# Editing an antibody Fv against COG2929

The binder covers a mixed surface on a COG2929 protein from an Anaerolineales bacterium. Its heavy chain lies over aromatic and aliphatic side chains, while its light chain meets an acidic stretch and nearby hydrophobic residues.

Target sequence: MNEIYHYQGINFEWDAEKDYHNQKKHGVQFRSACDLFFDPFLMTDEDWFVEGERRHHVIGITKNWQIMFVAFVWRGETIRLISARIATNIERKRYERG

Starting Fv: VH: EVQLQESGPGLVQPSQSLSITCTVSGFKHKIYQDHWVRQSPGKGLEWLGVIFFDGANWYNAAFISRLSISKDNSKSQVFFKMNSLQTNDTAIYFCVRSVLGRVDDRYWGQGTLVTVSA VL: DVLMTQTPLSLPVSLGDQASISCRSSQTLIAFGGNNKLEWYLQKPGQSPKLLIYKASKRASGVPDRFSGSGSGTDFTLKISRVEAADLGVYYCFQNLYRPYTFGGGTKLEIK

Co-folded model of the target and the binder:
């Protein structure tokens, strides 16, 4: 079941069941990860294929000062969130130097 | 289809300010970054800074004291201003638009030559 | 800043030759997802740079398969298997992992 979330002029979407499992596994709601995409220091890595789908990985900081690792795909003009978690210490250090 | 066009002064005298407008047409994405790059005989290609779609910006430290990047989304325009020009700021100035995670959505303007000469 | 060093500065060729251009970075360009944030551009006189290769080895849309990129970490190579007149110009490597993003000094591919 897709949830749609319009945030600051950008359309986001996700599977509600994946959001539930993400909360159980990582303690993070997809909604709380969306403002990461407004981080001007966002670090990206692209062209990571899973099951024929091009996934993108980003590390960025939320307005609550959490450094997060997020996987997403493009669906037209919409960002579809796949997973979200707090960055590891190694990932945090890379973000802070980047 | 997507077009970026820089509009600048051509000739500027030393110590004056440079203002360039980048006008974007045919672009449909809502999450993007606008970069400024210059090309000079002495330094080659230099990345100067970026402004995000929401107005946040970041400047190369070598230029931060005299560089300002801003935008007007209602007119699809990005503004580049650099103060205290010297002759070694003579270069072709480019605006470049990129979209997060979309390598094929990288668009360069044609560039505008700025000559700094007394 | 990440220093990008290209060799050679000038590469004279005959049409039909293979060409090889080297780029070395002062820091590893491997991103957190394992991809190299290294691109190759071609600039012809009077034009803006055009993207040829991204992620060190992936051809951009519309780029002929005679262009191939290779390498990882700090050492990268662009190869052109059969140089055509349309391939002449200045080639730049570019890193977009660490800000400020930086370009190599360029390699001019020209006719002998």
């Amino acid at each position: 079941m897709n949830e749609i979330y319009h945030y600051q002029g950008i359309n986001f979407e996700w599977d509600a069941e994946k959001d539930y499992h993400n909360q159980k596994k990582h303690g993070v709601q997809f909604r709380s990860a969306c403002d990461l995409f407004f981080d001007p220091f966002l670090m990206t890595d692209e062209d990571w294929f899973v099951e024929g789908e091009r996934r993108h990985h980003v590390i960025g900081i939320t307005k609550n000062w959490q450094i997060m690792f997020v996987a997403f795909v493009w669906r037209g003009e919409t960002i579809r969130l796949i997973s979200a978690r707090i960055a590891t210490n190694i990932e945090r250090k890379r973000y802070e130097r980047g | 289809e997507v077009q970026l066009q820089e509009s600048g002064p051509g000739l500027v005298q030393p110590s004056q300010s440079l203002s360039i407008t980048c006008t974007v047409s045919g672009f449909k994405h809502k999450i993007y970054q606008d970069h400024w790059v210059r090309q000079s005989p002495g330094k080659g290609l230099e990345w100067l800074g970026v402004i995000f779609f929401d107005g946040a910006n970041w400047y190369n430290a070598a230029f931060i004291s005299r560089l300002s990047i801003s935008k007007d989304n209602s007119k699809s325009q990005v503004f580049f201003k650099m103060n205290s020009l010297q002759t070694n700021d003579t270069a072709i100035y480019f605006c470049v638009r990129s979209v997060l995670g979309r390598v094929d959505d990288r668009y360069w303007g044609q560039g505008t030559l700025v000559t700094v000469s007394a | 800043d990440v220093l990008m060093t290209q060799t050679p500065l000038s590469l004279p060729v005959s049409l039909g030759d293979q060409a090889s251009i080297s780029c070395r970075s002062s820091q590893t360009l491997i991103a957190f997802g394992g991809n190299n944030k290294l691109e190759w551009y071609l600039q012809k006189p009077g034009q803006s740079p055009k993207l040829l290769i991204y992620k060190a080895s992936k051809r951009a849309s519309g780029v002929p398969d005679r262009f191939s990129g290779s390498g990882s970490g700090t050492d990268f190579t662009l190869k052109i298997s059969r140089v055509e007149a349309a391939d002449l110009g200045v080639y730049y490597c570019f890193q977009n992992l660490y800000r400020p993003y930086t370009f190599g000094g360029g390699t001019k591919l020209e006719i002998k």

All structures and binding effects here come from a prediction model, not from laboratory tests. Numbering runs sequentially along each chain rather than following an antibody scheme.

## Isoleucine in place of heavy-chain Leu100

Leu100, in CDR-H3, rests against target Phe37, Leu42, Thr44 and Phe72, and its backbone hydrogen-bonds to target Trp74. I'd call isoleucine here a predicted winner for binding, and it is carried forward. It keeps the hydrogen bond but packs only against Thr44, so the contacts don't explain the gain.

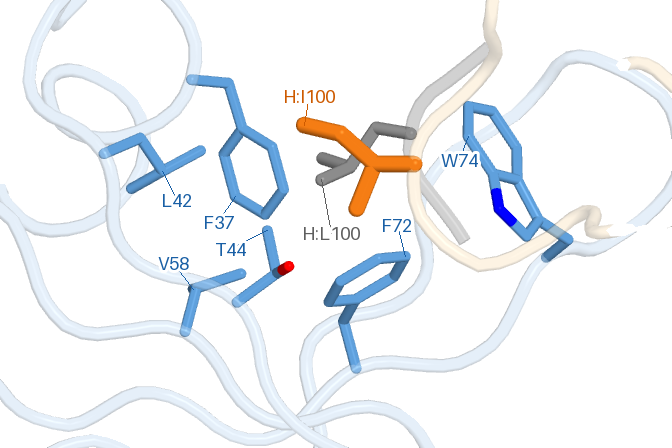
Isoleucine (orange) in place of heavy-chain Leu100 (gray), with target residues including Phe37, Thr44 and Trp74 in blue. Throughout, dashed lines are the polar contacts of just the one model drawn; the discussion ignores those that don't recur across predictions.

## Serine in place of heavy-chain Lys28, leucine in place of heavy-chain Phe53

Lys28 grazes target Glu77, and Phe53 lies against target Ile10 and Phe38. Engineered into the best design so far, these edits sharply loosen predicted binding. The model cannot place the variant reliably, and neither edit can be singled out.

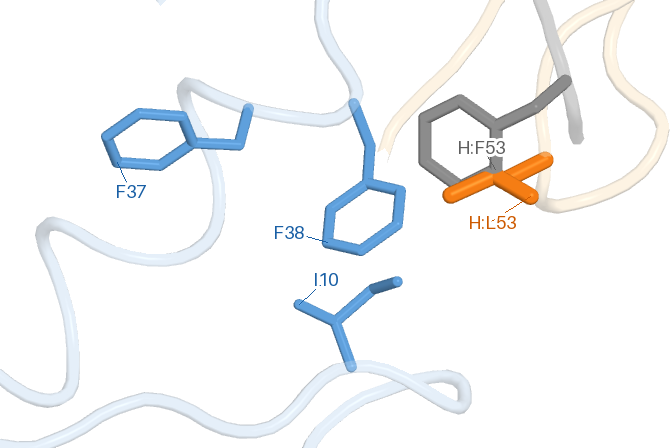
Leucine in place of heavy-chain Phe53, with target Ile10, Phe37 and Phe38.

## Leucine in place of heavy-chain Val99

Val99 only brushes target Trp74. Against the best design so far, the leucine variant is predicted to be much weaker. Its position on the target is uncertain, leaving no contacts to explain why one extra carbon costs so much in this background.

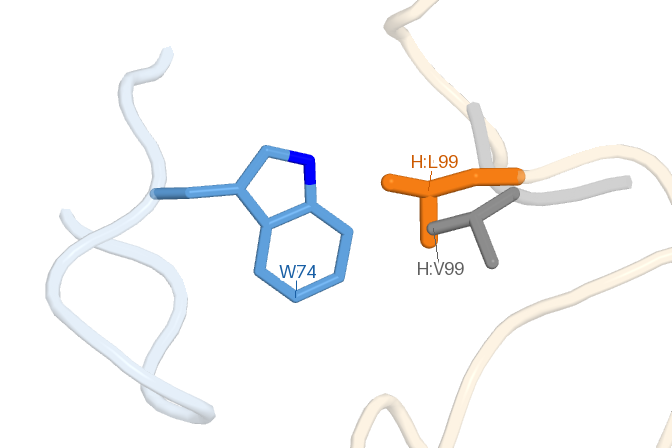
Leucine in place of heavy-chain Val99, with target Trp74.

## Leucine in place of heavy-chain Ile31, glycine in place of light-chain Ala31

Ile31 nestles among target Ile10, Trp74 and Ile79, while Ala31 touches target Asp45. The modelled interaction loses a great deal of strength against the best design so far, and no dependable complex emerges. Leucine's different branching or glycine's added flexibility could be responsible.

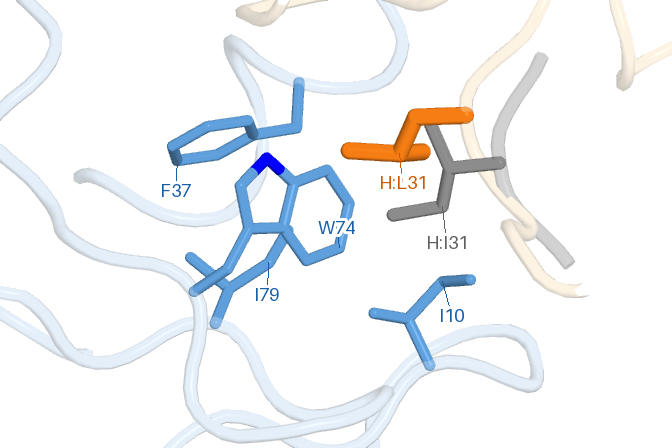
Leucine in place of heavy-chain Ile31, with target Ile10, Trp74 and Ile79.

## Leucine in place of heavy-chain Asp54

Asp54, in CDR-H2, leans on target Phe38. I'd call leucine here a predicted loser for binding, though the variant's placement is uncertain. A hydrophobic side chain might seem to suit a phenylalanine neighbor, but aspartate may help shape the loop or favor its exposure to water.

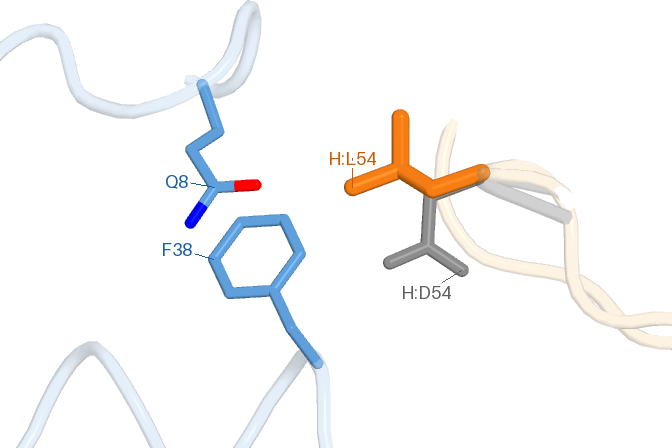
Leucine in place of heavy-chain Asp54, with target Gln8 and Phe38.

## Leucine in place of heavy-chain Phe52, histidine in place of light-chain Lys37

Phe52 covers target Asp39 and Pro40, and Lys37 hydrogen-bonds to target Thr44, including its backbone. Built into the best design so far, the pair tightens predicted binding and is kept.

Leu52 now touches target Phe38 and Pro40, a plausibly better hydrophobic match. His37 retains the bond to the Thr44 backbone and packs against that residue. Either edit could account for the gain.

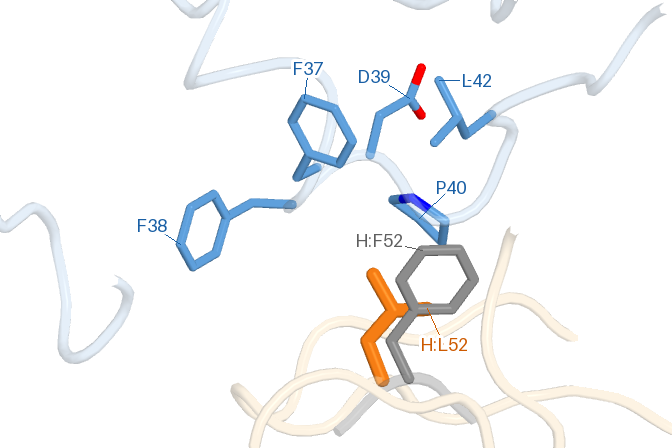
Leucine in place of heavy-chain Phe52, with target Phe38, Asp39 and Pro40.

## Phenylalanine in place of heavy-chain Trp58, leucine in place of light-chain Gly33

Trp58 sits against target Phe41, and Gly33 offers only a backbone hydrogen bond to target Asp45. Compared with the best design so far, the variant is predicted to be stronger, and both edits stay.

Phe58 still meets Phe41. Leu33 keeps the backbone bond and adds packing against target Asp45, Glu46, Trp48, His57 and Phe69. Filling the space beside glycine is a likely benefit, although neither edit is tested alone.

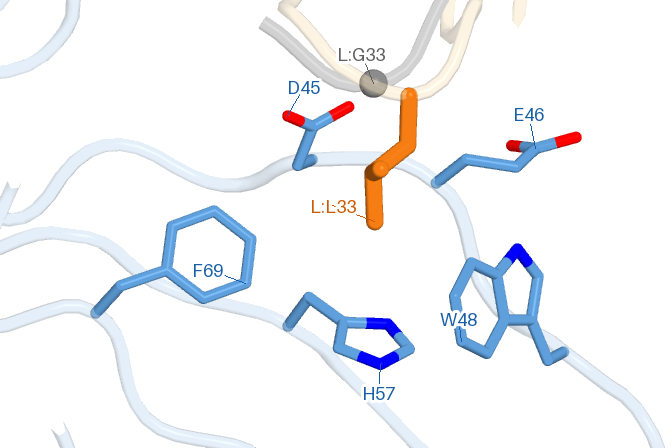
Leucine in place of light-chain Gly33, with target Asp45, Trp48, His57 and Phe69.

## Phenylalanine in place of heavy-chain His29, leucine in place of heavy-chain Phe53

His29 touches and hydrogen-bonds to target Glu77, and Phe53 contacts target Ile10 and Phe38. The computed interaction falls far below that of the best design so far, with no trustworthy docking arrangement. Phenylalanine cannot supply histidine's side-chain hydrogen bond, but the cause remains unresolved.

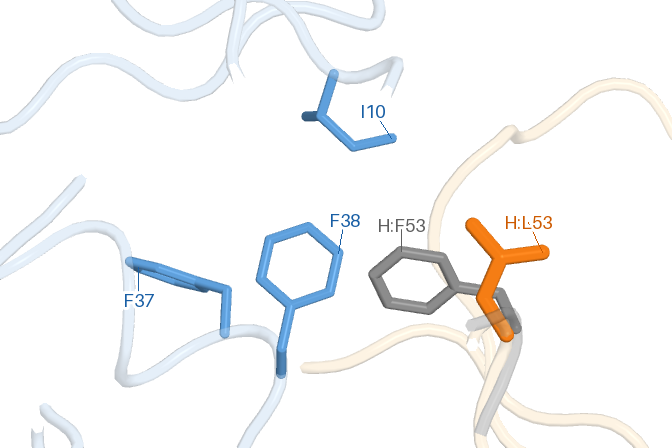
Leucine in place of heavy-chain Phe53, with target Ile10, Phe37 and Phe38.

## Valine in place of heavy-chain Ile31; lysine, isoleucine and leucine in place of light-chain Leu33, His37 and Tyr98

Ile31 contacts target Ile10, Trp74 and Ile79. Leu33 lies along target Asp45 and its aromatic neighbors, His37 bonds to the target's Thr44 backbone, and Tyr98 hydrogen-bonds to target Arg94 and Arg97. I'd call this set a heavy loser for predicted binding.

Val31 no longer reaches Ile79, and Lys33 loses target His57. Ile37 has no stable contact, while Leu98 merely skims target Gly98. The lost hydrogen bonds and reduced packing may both contribute.

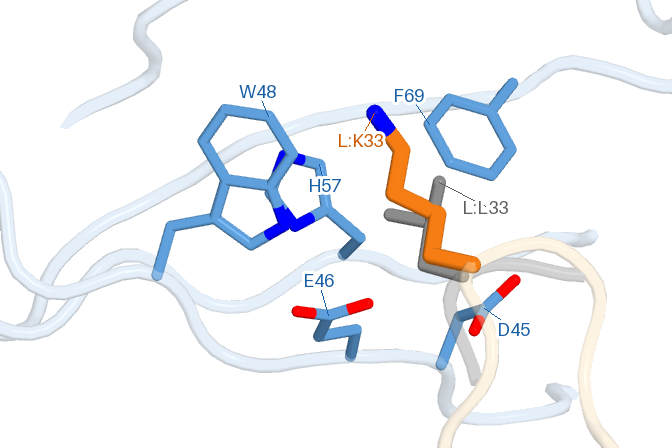
Lysine in place of light-chain Leu33, with target Asp45, Glu46, Trp48 and His57.

## Asparagine, leucine, leucine and glutamate in place of heavy-chain Lys30, Phe53, Val99 and Asp104

Lys30 grazes target Gly9, Ile10 and Glu77. Phe53 contacts target Ile10 and Phe38, Val99 now rests on target Trp74, and Asp104 has no lasting contact. Added to the best design so far, these edits tighten predicted binding, and all are carried forward.

Asn30 and Leu53 pack against Ile10, and Leu99 against Trp74. Glu104 forms a salt bridge with target Arg54, probably thanks to its longer reach, though no single edit can take the credit. Both leucines appear in earlier losing variants, and Leu99 loses on its own, so its effect evidently depends on the surrounding sequence.

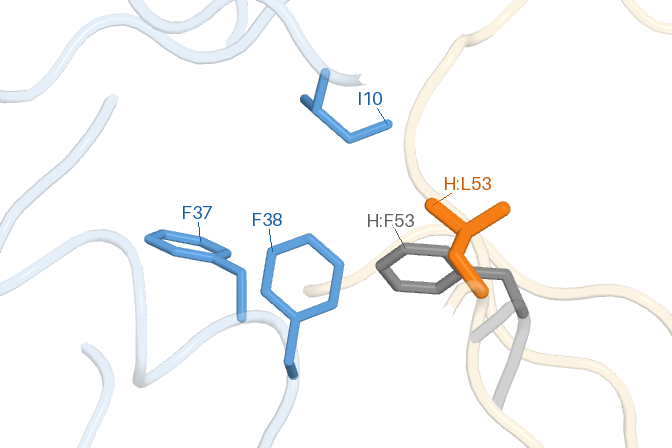
Leucine in place of heavy-chain Phe53, with target Ile10, Phe37 and Phe38.

## Serine in place of heavy-chain Lys28, glycine in place of light-chain Ala31

Lys28 now packs against target Glu77, and Ala31 against target Asp45. Next to the best design so far, the variant is predicted to be far weaker, and the model settles on no reliable placement. Both edits trim side chains that touch the target, so either could remove useful support.

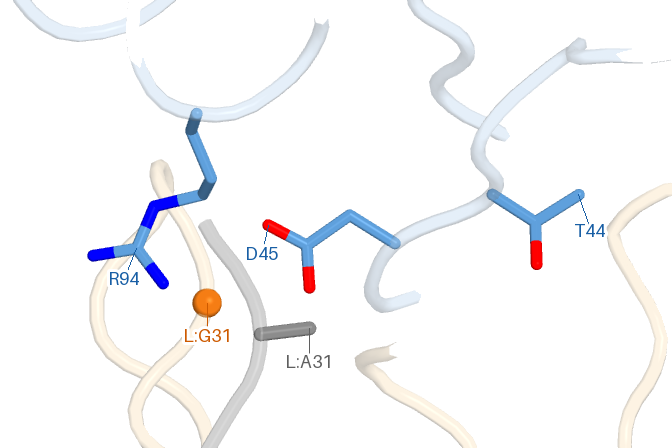
Glycine in place of light-chain Ala31, with target Thr44, Asp45 and Arg94.

## Leucine in place of heavy-chain Ile31, glycine in place of light-chain Ala31

In the current background, Ile31 touches target Ile10, Phe12 and Ile79, and Ala31 still meets target Asp45. The predicted interaction is much weaker than that of the best design so far. The complex is again uncertain, so the intervening edits apparently do not rescue this pair.

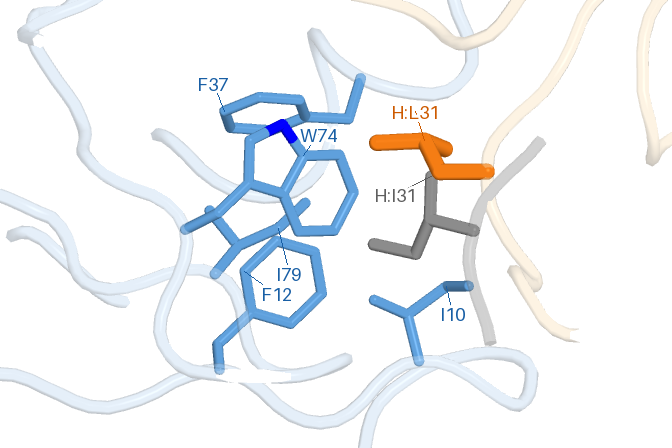
Leucine in place of heavy-chain Ile31, with target Ile10, Phe12 and Ile79.

## Leucine in place of heavy-chain Ile31 and of heavy-chain Asp54

Ile31 sits among target Ile10, Phe12 and Ile79, with Asp54 against target Phe38. I'd call the double edit a major loser for modelled binding. No credible arrangement shows why, but Leu54 has already lost alone, and both edits may contribute.

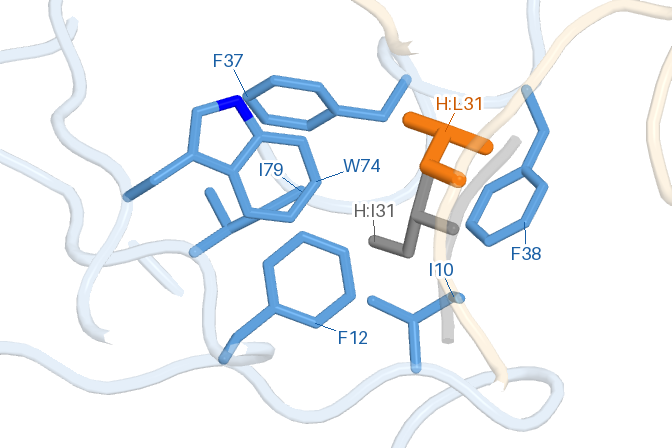
Leucine in place of heavy-chain Ile31, with target Ile10, Phe12, Phe38 and Ile79.

## Valine in place of heavy-chain Asp34

Asp34 makes no persistent contact with the target. Introduced into the best design so far, valine greatly loosens predicted binding.

Val34 makes no steady contact either, but its heavy-chain neighbors shift: His29 loses target Trp74, Asn30 loses target Ile10, and Ile31 trades target Phe12 for Trp74 and Glu77. This suggests that aspartate helps position CDR-H1.

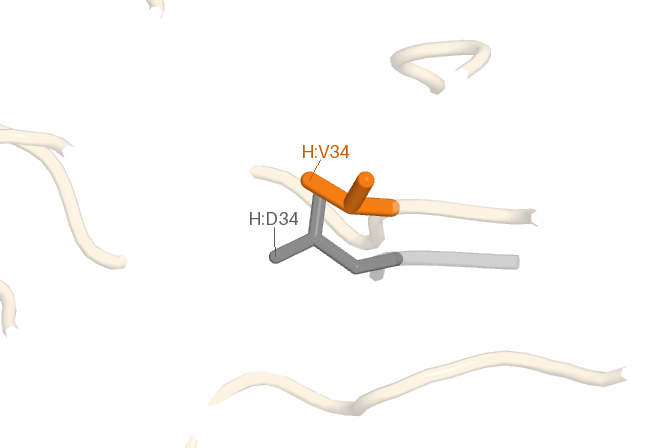
Valine in place of heavy-chain Asp34, with no target residue near enough to draw.

## Phenylalanine in place of heavy-chain Ile100, tyrosine in place of light-chain His37

Ile100 now lies against target Phe37, Leu42 and Phe72, with its backbone bonded to target Trp74. His37 hydrogen-bonds to target Asp45 and the Thr44 backbone. Against the best design so far, predicted binding is much weaker, and the variant's placement is doubtful. Either larger side chain might crowd the interface.

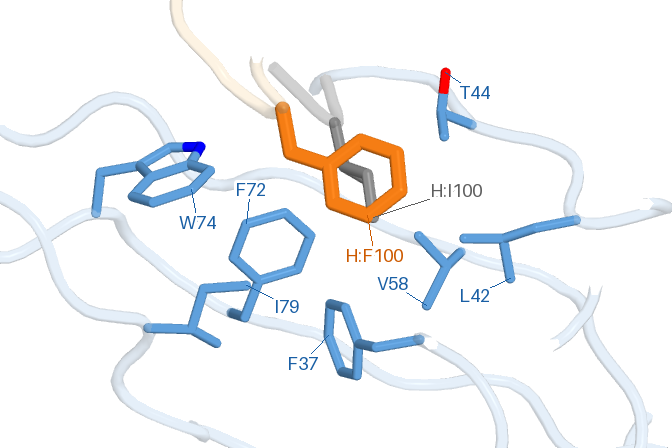
Phenylalanine in place of heavy-chain Ile100, laid onto the earlier design's pose, with target Phe37, Leu42 and Phe72.

## Leucine in place of heavy-chain Ile31

Ile31 contacts target Ile10, Phe12 and Ile79. With this edit alone, the computed interaction loses much of the strength of the best design so far.

Leu31 keeps Ile10 but swaps Phe12 and Ile79 for target Phe37 and Phe38. Heavy-chain His29 loses target Trp74 and Glu77, and heavy-chain Ile100 loses target Phe72. Since leucine and isoleucine are isomers, shape is the likely cause, and this edit could explain the earlier losses that include it.

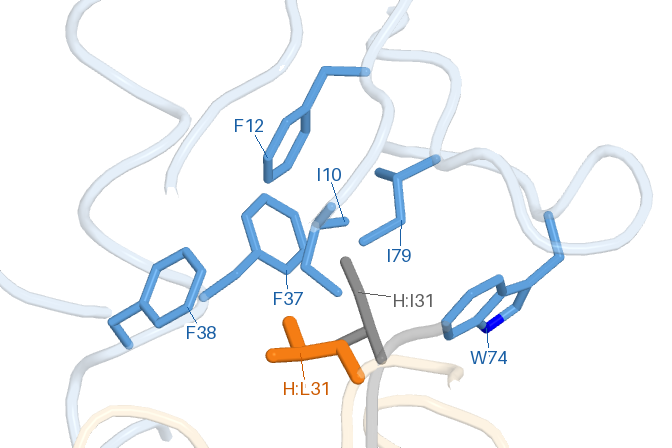
Leucine in place of heavy-chain Ile31, with target Ile10, Phe12, Phe37, Phe38 and Ile79.

## The resulting design

The overall best design carries heavy-chain Asn30, Leu52, Leu53, Phe58, Leu99, Ile100 and Glu104, plus light-chain Leu33 and His37. It is predicted to bind far better than the starting Fv, with a confidently modelled interface.

Final Fv: VH: EVQLQESGPGLVQPSQSLSITCTVSGFKHNIYQDHWVRQSPGKGLEWLGVILLDGANFYNAAFISRLSISKDNSKSQVFFKMNSLQTNDTAIYFCVRSLIGRVEDRYWGQGTLVTVSA VL: DVLMTQTPLSLPVSLGDQASISCRSSQTLIAFLGNNHLEWYLQKPGQSPKLLIYKASKRASGVPDRFSGSGSGTDFTLKISRVEAADLGVYYCFQNLYRPYTFGGGTKLEIK

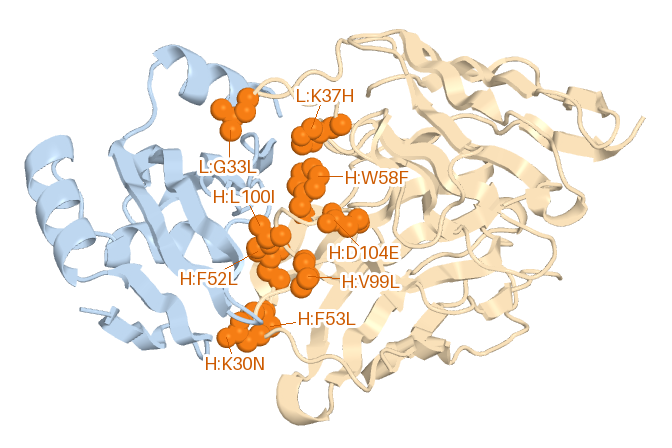
The whole final complex, with the target pale blue, the binder pale orange and side chains that differ from the start as orange spheres.

## What this target wants from a binder

On the heavy chain, the predictions favor closely fitted hydrophobic side chains: Ile31 against target Ile10, Phe12 and Ile79, and Ile100 against target Phe37, Leu42 and Phe72. The favored combinations also place Leu52 on target Pro40, Phe58 on target Phe41 and Leu99 on target Trp74, with Glu104 reaching target Arg54.

On the light chain, they favor hydrophobic Phe32 and Leu33 around target His57. Polar Asn35 and His37 hydrogen-bond to target Asp45, Lys55 pairs with target Glu46, and Tyr98 bonds to target Arg97.

The predictions argue against leucine at heavy-chain 31 or 54 and valine at heavy-chain 34. Shortening heavy-chain Lys28 or light-chain Ala31, enlarging heavy-chain Ile100, and stripping polar groups from heavy-chain His29 or light-chain His37 and Tyr98 also look risky, though these edits appear only in combinations.